Biochemist: What is the target, and where does the nanobody sit?

Structural biologist: It is a TfoX N-terminal domain-containing protein from Hyphomicrobiales. The site is a patch of strands and loops with exposed aromatic and basic side chains. Structures and outcomes here are all computed, not measured.

Biochemist: Here are the sequences, each numbered sequentially, without an antibody scheme.

Target: MLSQGELDDLFCAFGPVRTRPMFGGGGLYADGLMFAIDVDDCIFLKADSSLAEELERRGCRRFAYLARGREVKLNFWSVPEDALDAPEEMARLAHAALAYARSVAEQKARSGKARSSRPHKPPR

Starting nanobody: QVQLVESGGGLVQAGGSLRLSCAASGYTIDYYYMGWYRQAPGKERELVAGISPTGSSTYYADSVKGRFTISRDNAKNTVYLQMNSLKPEDTAVYYCAAAYIDDPDNAYWGQGTQVTVSS

Predicted starting complex, target first:
Amino acid sequence: MLSQGELDDLFCAFGPVRTRPMFGGGGLYADGLMFAIDVDDCIFLKADSSLAEELERRGCRRFAYLARGREVKLNFWSVPEDALDAPEEMARLAHAALAYARSVAEQKARSGKARSSRPHKPPR
Amino acid sequence: QVQLVESGGGLVQAGGSLRLSCAASGYTIDYYYMGWYRQAPGKERELVAGISPTGSSTYYADSVKGRFTISRDNAKNTVYLQMNSLKPEDTAVYYCAAAYIDDPDNAYWGQGTQVTVSS
């Protein structure tokens, strides 16, 4: 997991980022919303279809893990390497991820699912 | 949906060993990342060890690396923490937790089991 100092450097143009350790990695939060995850010191951004398409074109990879013999793919994509030393580019990507995280949270609140955020069983 | 119950805590001398168990019921743990957290009096709860759904990836806090081993038996719906070379600073309530990696704020938690390491 990246240290707070490393995160502060990476996101200095974006704004304050808080980490919460989780089960082999960490959640990255801004404005109380998880917009990214840190797994093995690699940052994956929460991505809608538009951001995912951009990151795929830039050679980034989609986060996936194994469960019940199946690969489970999540809507999180790795940060491009050139953003790691480009604070304004990192901020642009982080703002896109946070905007998506906010829209998902707002949609949950409108549908009446805000208090139960237990995920559905992953696909078989 | 899933209920978690820890067991195996107790009083042990420094240098000793304990094995914690976390029995899950109500739903299978096959899709969950599982973790052991601990909380000492006056301190925040901290992640001690974590394990991926198949057991293929594990995490350990630096303070416990080489001494603690997390494992899981999905057929028995159970997660374990083997704690060796225990130190007084390992004294805490130990909690089992289950979550999806993309939803860590909605983890399921056990009640906790006390571990006390005397010098």

The first trial is Thr28Pro, in the binder's CDR1, where threonine has no stable contact.

Structural biologist: It is predicted to be beneficial and becomes the running best. Pro28 rests against target Arg68, and binder Tyr31 gains a backbone hydrogen bond to target Tyr65. Proline may steady the loop.

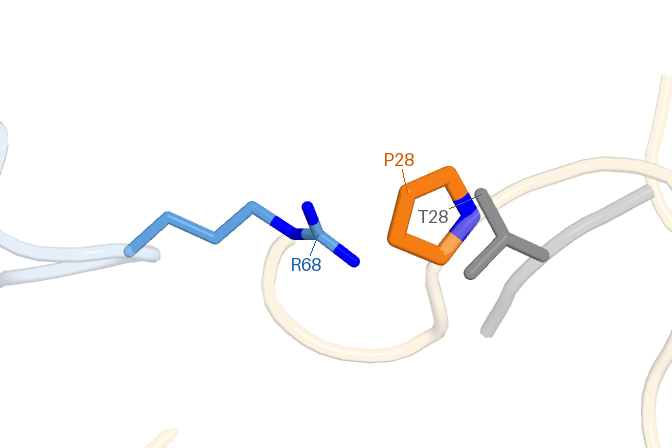
Thr28Pro beside target Arg68, with the old side chain gray, the new orange and the target blue. The close-ups each come from a single predicted structure, whose polar contacts are dashed; the text follows the consensus of the predictions, so the two can differ.

Biochemist: What about Tyr33Arg? That tyrosine lies against target Phe23.

Structural biologist: The prediction is neutral, so tyrosine stays. Arginine touches target Met22 and Phe23, its flexible stem perhaps substituting for the ring.

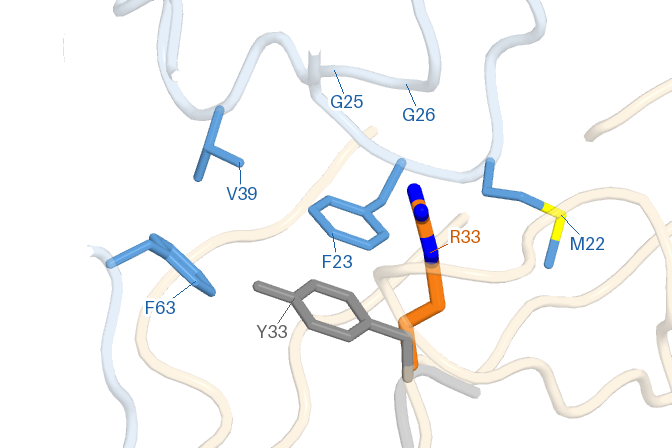
Tyr33Arg near target Met22 and Phe23.

Biochemist: In CDR3, Asp102 contacts target Leu74 and Phe76. How does Asp102Glu fare?

Structural biologist: The modelled interface improves, and we keep it. Glutamate retains both contacts and forms a salt bridge with target Arg118, plausibly through its longer reach.

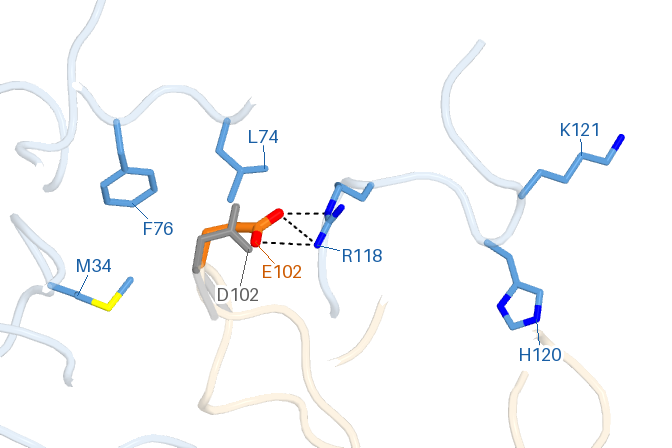
Asp102Glu with target Leu74, Phe76 and Arg118.

Biochemist: Take Tyr33Ser/Pro53Val/Thr58Ile/Tyr108Phe. Tyr33 meets target Phe23 and Pro53 target Tyr65; the others lack steady contacts.

Structural biologist: This scores above the running best and replaces it. Ser33 and Val53 keep those partners, while Ile58 and Phe108 only graze the target. Binder Ser52 and Ser57 gain hydrogen bonds to the backbone of target Phe23 and Gly24. That loop may fit more closely, but no single mutation can take credit.

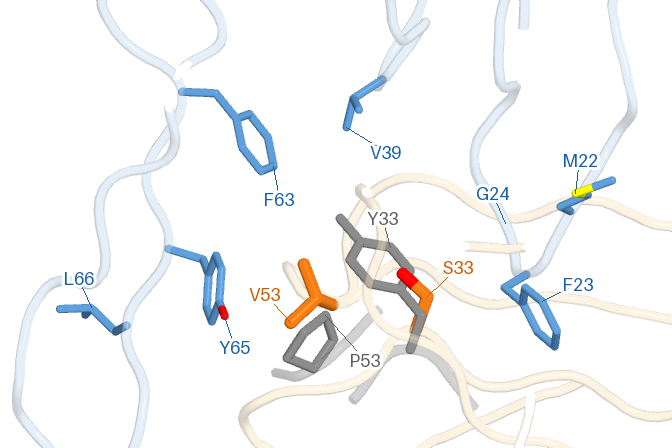
Tyr33Ser and Pro53Val near target Phe23 and Tyr65.

Biochemist: And Tyr100Glu, where the ring leans on target Arg118?

Structural biologist: It is predicted to be strongly deleterious. Glutamate touches target Pro123 instead, forming no salt bridge. A broad ring may suit this spot better than a charge.

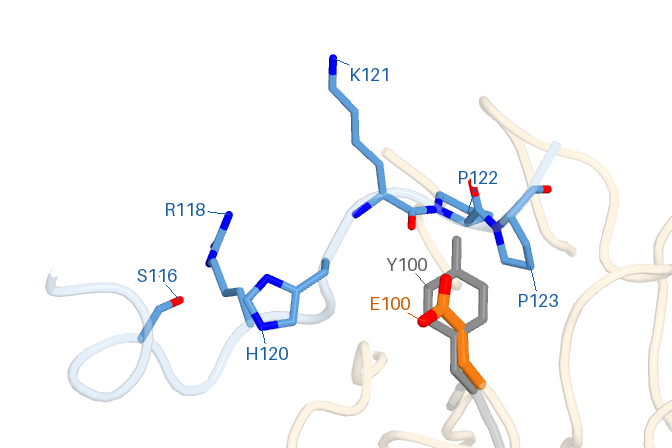
Tyr100Glu near target Arg118 and Pro123.

Biochemist: Val53Pro/Phe108Tyr restores two starting residues. Valine contacts target Tyr65, and phenylalanine brushes target His120.

Structural biologist: The pair is predicted to boost binding and is carried forward. Both keep their partners, but the pose shifts, and binder Tyr31 regains its hydrogen bond to target Tyr65, lost with the four-part change. Proline may help shape CDR2, though its effect isn't isolated.

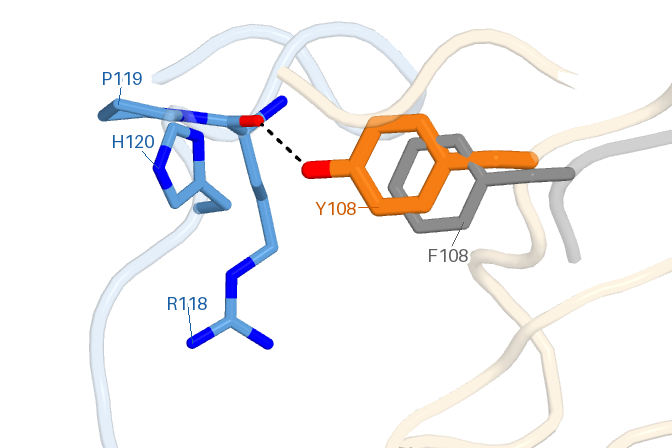
Phe108Tyr beside target His120.

Biochemist: What of Glu102Asp? Glutamate now lies against target Phe76.

Structural biologist: It scores far below the running best, although aspartate touches target Leu74 and Phe76 and pairs with Arg124. The contacts don't explain that, but both comparisons favor glutamate.

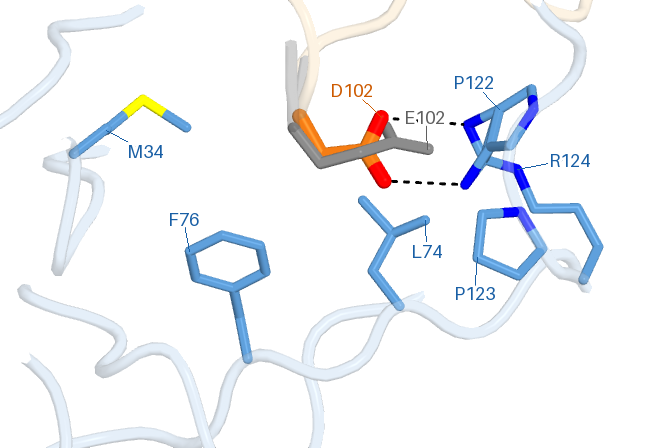
Glu102Asp with target Leu74, Phe76 and Arg124.

Biochemist: Tyr27Asp replaces a ring lying along target His120, Lys121 and Pro122.

Structural biologist: That is predicted to be neutral and isn't adopted. Aspartate hydrogen-bonds to target His120, and binder Asp103 gains a salt bridge with target Lys108. Polar contacts may offset the lost packing.

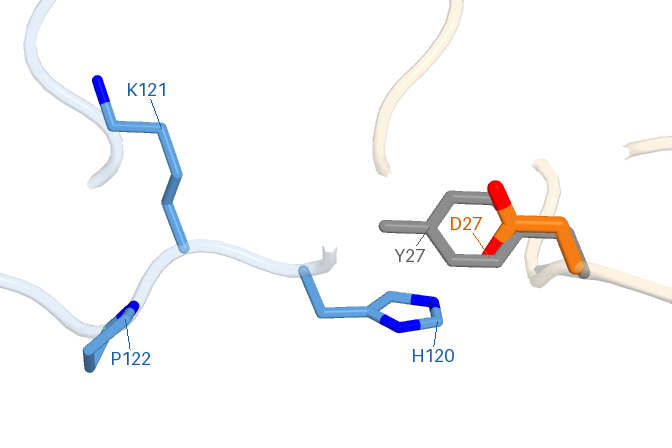
Tyr27Asp beside target His120, Lys121 and Pro122.

Biochemist: And Tyr27Leu/Ile51Tyr? Tyr27 has those same partners, while Ile51 skims target Met22 and Phe23.

Structural biologist: It scores far lower, and no reliable pose emerges. Since position 27 tolerates aspartate, bulk at 51 is a suspect, though leucine could also be responsible.

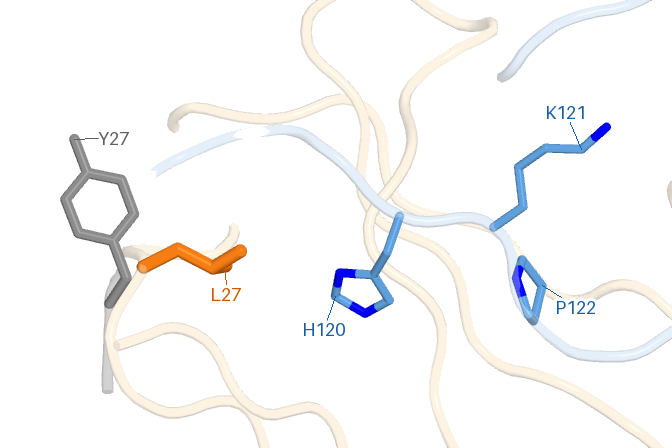
Tyr27Leu with target His120, Lys121 and Pro122.

Biochemist: Consider Ser56Thr/Ile101Tyr/Asp103Ser/Tyr108His. Ile101 nestles against target Phe23, Phe63 and Leu74. The others lightly touch target Asp40, Lys108 and His120, respectively.

Structural biologist: The modelled interface deteriorates sharply. Tyr101 trades target Phe23 for Tyr65, and the three light contacts fade. Isoleucine may fit that hydrophobic cluster better, but the mutations can't be separated.

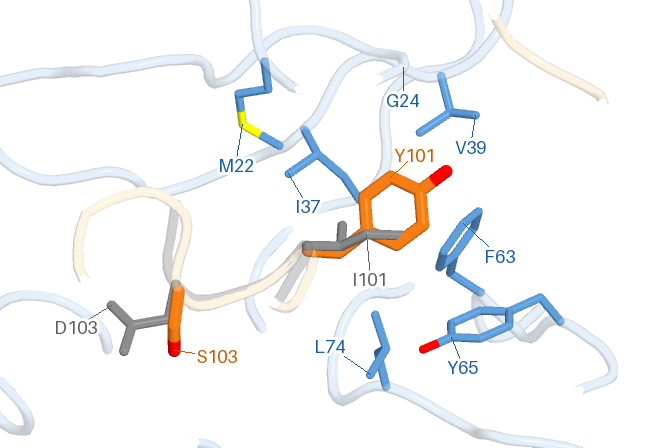
Ile101Tyr and Asp103Ser, with target Phe63, Tyr65 and Leu74.

Biochemist: What does Thr54Tyr do? Threonine sits against target Tyr65.

Structural biologist: It is predicted to diminish binding greatly. The ring reaches target Phe63 too, but the pose moves and binder Ser57 loses its hydrogen bond to target Gly24. The extra bulk probably displaces CDR2.

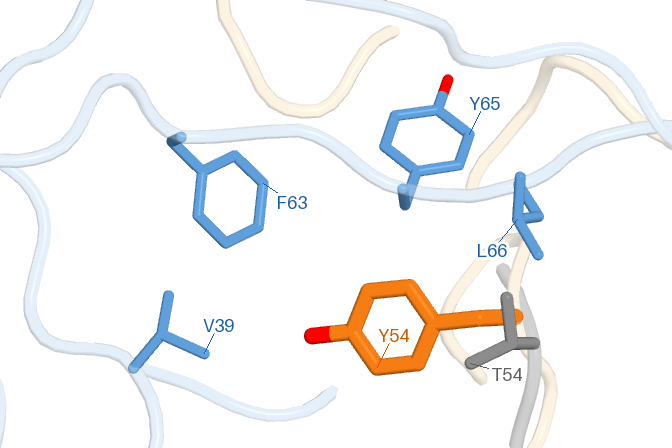
Thr54Tyr near target Phe63 and Tyr65.

Biochemist: How about Asp105Arg? Aspartate forms a salt bridge with target Arg20, and both touches and hydrogen-bonds to target Tyr29.

Structural biologist: The prediction is strongly deleterious. Arginine still touches Tyr29, but both polar bonds vanish and the pose shifts. Repulsion from target Arg20 is the likely reason.

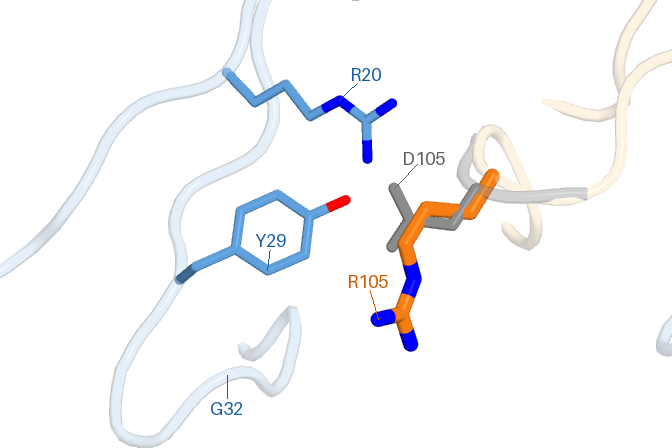
Asp105Arg with target Arg20 and Tyr29.

Biochemist: Now Ile51Val/Tyr59Thr/Asp103His/Asn106Leu. Tyr59 covers target Pro21 and Phe23. Ile51 grazes the target around Phe23, and the other two around Lys108.

Structural biologist: This scores far below the running best. His103 reaches target His120, but Val51, Thr59 and Leu106 make only glancing contacts. Losing the ring at 59 may contribute.

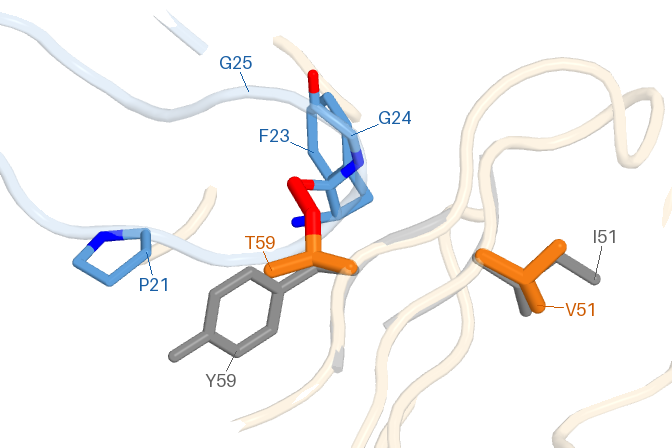
Tyr59Thr and Ile51Val near target Pro21 and Phe23.

Biochemist: And Tyr31His/Tyr32Leu/Ser56Tyr/Asp105Phe? Tyr31 bonds to target Tyr65 and contacts Ala67, Arg68, Val72 and Pro123. Asp105 holds target Arg20 and Tyr29, while Tyr32 and Ser56 brush target His120 and Asp40.

Structural biologist: The set is predicted to be heavily deleterious, with no dependable pose. Replacing two well-connected residues at once could explain it.

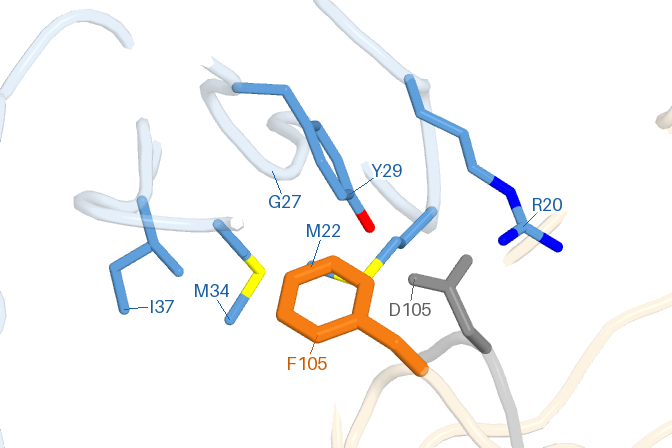
Asp105Phe laid onto the earlier design's pose, near target Arg20 and Tyr29.

Biochemist: What happens with Ser33Trp, where serine touches target Phe23?

Structural biologist: The modelled interface deteriorates badly. Tryptophan adds target Phe63 and Tyr65, but binder Ser52, Thr54 and Ser57 lose their contacts with target Phe23, Tyr65 and Gly24. A rigid double ring may crowd a space that accepts serine, tyrosine or arginine.

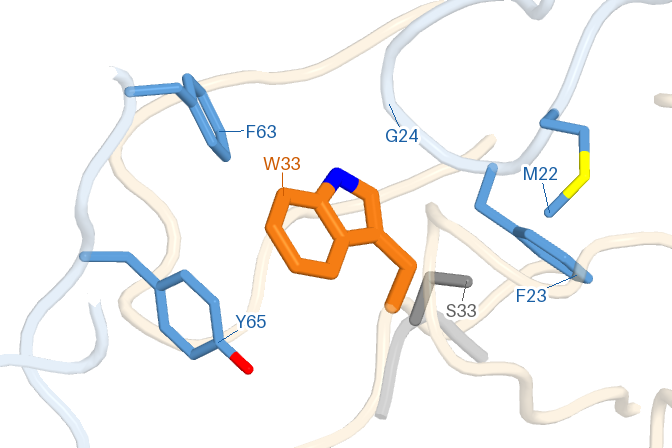
Ser33Trp among target Phe23, Phe63 and Tyr65.

Biochemist: Take Tyr27Gln/Asp30Trp/Ser33Leu/Ser57Lys. The first three touch the target's His120 stretch, Arg68 and Phe23, respectively. Ser57 hydrogen-bonds to target Asp40 and the Gly24 backbone.

Structural biologist: Predicted binding falls steeply. Lys57 pairs with target Asp40, Trp30 meets Arg68 and Leu33 adds Met22. However, Gln27 disengages, and binder Pro28 and Tyr31 lose target Arg68. A loosened CDR1 may outweigh the new salt bridge.

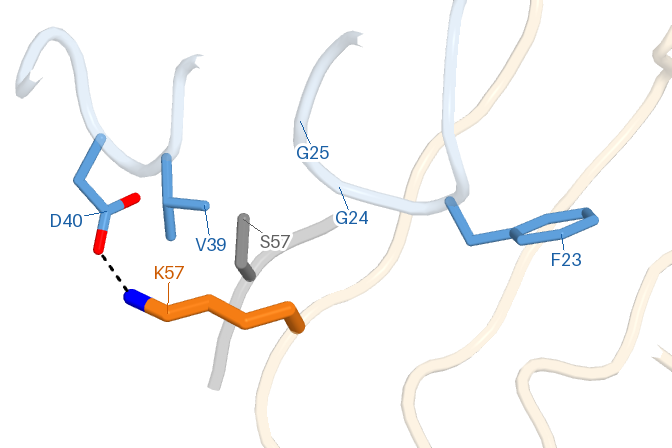
Ser57Lys near target Gly24 and Asp40.

Biochemist: And Tyr27Gln/Tyr31Val/Ile51Met/Tyr108Glu? Tyr27 and Tyr31 lie on the target around Pro122 and Arg68, while Ile51 and Tyr108 skim target Phe23 and His120.

Structural biologist: It scores far lower, in a shifted pose. Val31 keeps only the backbone bond to target Tyr65, Gln27 has no stable partner, and the others remain marginal. Lost aromatic packing plausibly contributes.

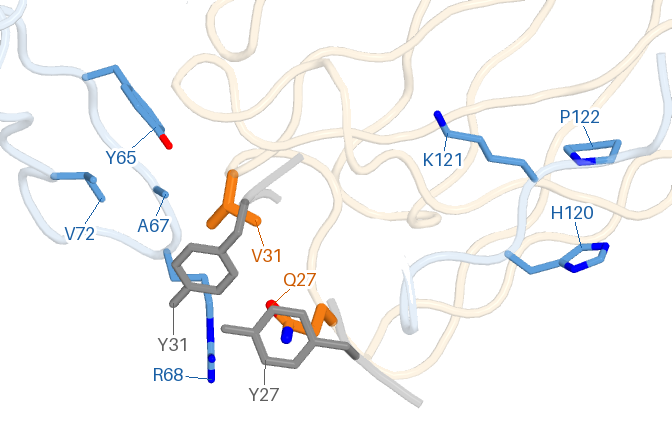
Tyr31Val and Tyr27Gln near target Tyr65, Arg68 and Pro122.

Biochemist: What about Tyr31Glu/Tyr32Leu/Gly50Asp/Ile51Phe? Tyr31 has its broad contact around target Arg68, Tyr32 brushes target His120, and the others graze target Met22 and Phe23.

Structural biologist: It is predicted to diminish binding severely, and the model can't place the nanobody with confidence. Losing Tyr31 or crowding the target's Phe23 loop could be responsible.

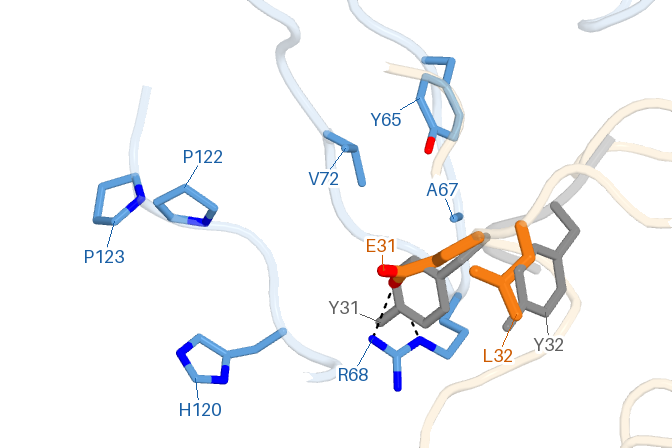
Tyr31Glu and Tyr32Leu near target Arg68 and His120.

Biochemist: Which design is best overall?

Structural biologist: The one carrying Thr28Pro/Tyr33Ser/Thr58Ile/Asp102Glu. It scores far above the start, with a confidently predicted interface.

Final nanobody: QVQLVESGGGLVQAGGSLRLSCAASGYPIDYYSMGWYRQAPGKERELVAGISPTGSSIYYADSVKGRFTISRDNAKNTVYLQMNSLKPEDTAVYYCAAAYIEDPDNAYWGQGTQVTVSS

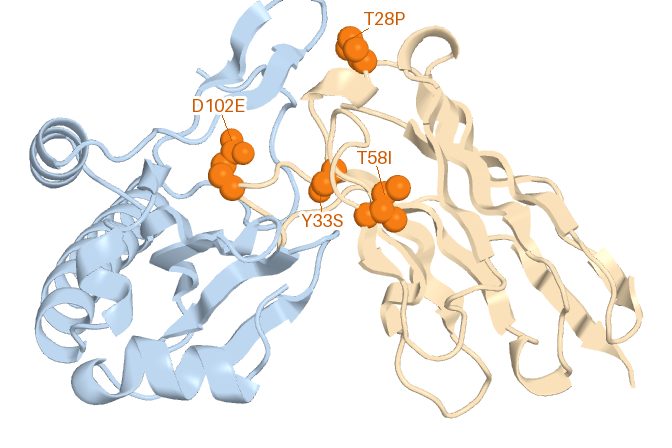
The final complex, target pale blue and binder pale orange, with side chains that differ from the start as orange spheres.

Biochemist: So what does this target want from a binder?

Structural biologist: The predictions favor an acid at binder position 105, facing target Arg20, glutamate over aspartate at 102, proline at 28 beside target Arg68, and tyrosine over glutamate at 100. Compact Ser33 and Thr54 suit the space by target Phe23 and Tyr65. Binder Tyr31, Tyr59 and Ile101 supply broad packing and Ser57 supplies hydrogen bonds, though these change only in groups. Position 27 accepts tyrosine or aspartate. The predictions argue against positive charge at 105, tryptophan at 33 and tyrosine at 54, where added contacts come at the cost of neighboring ones.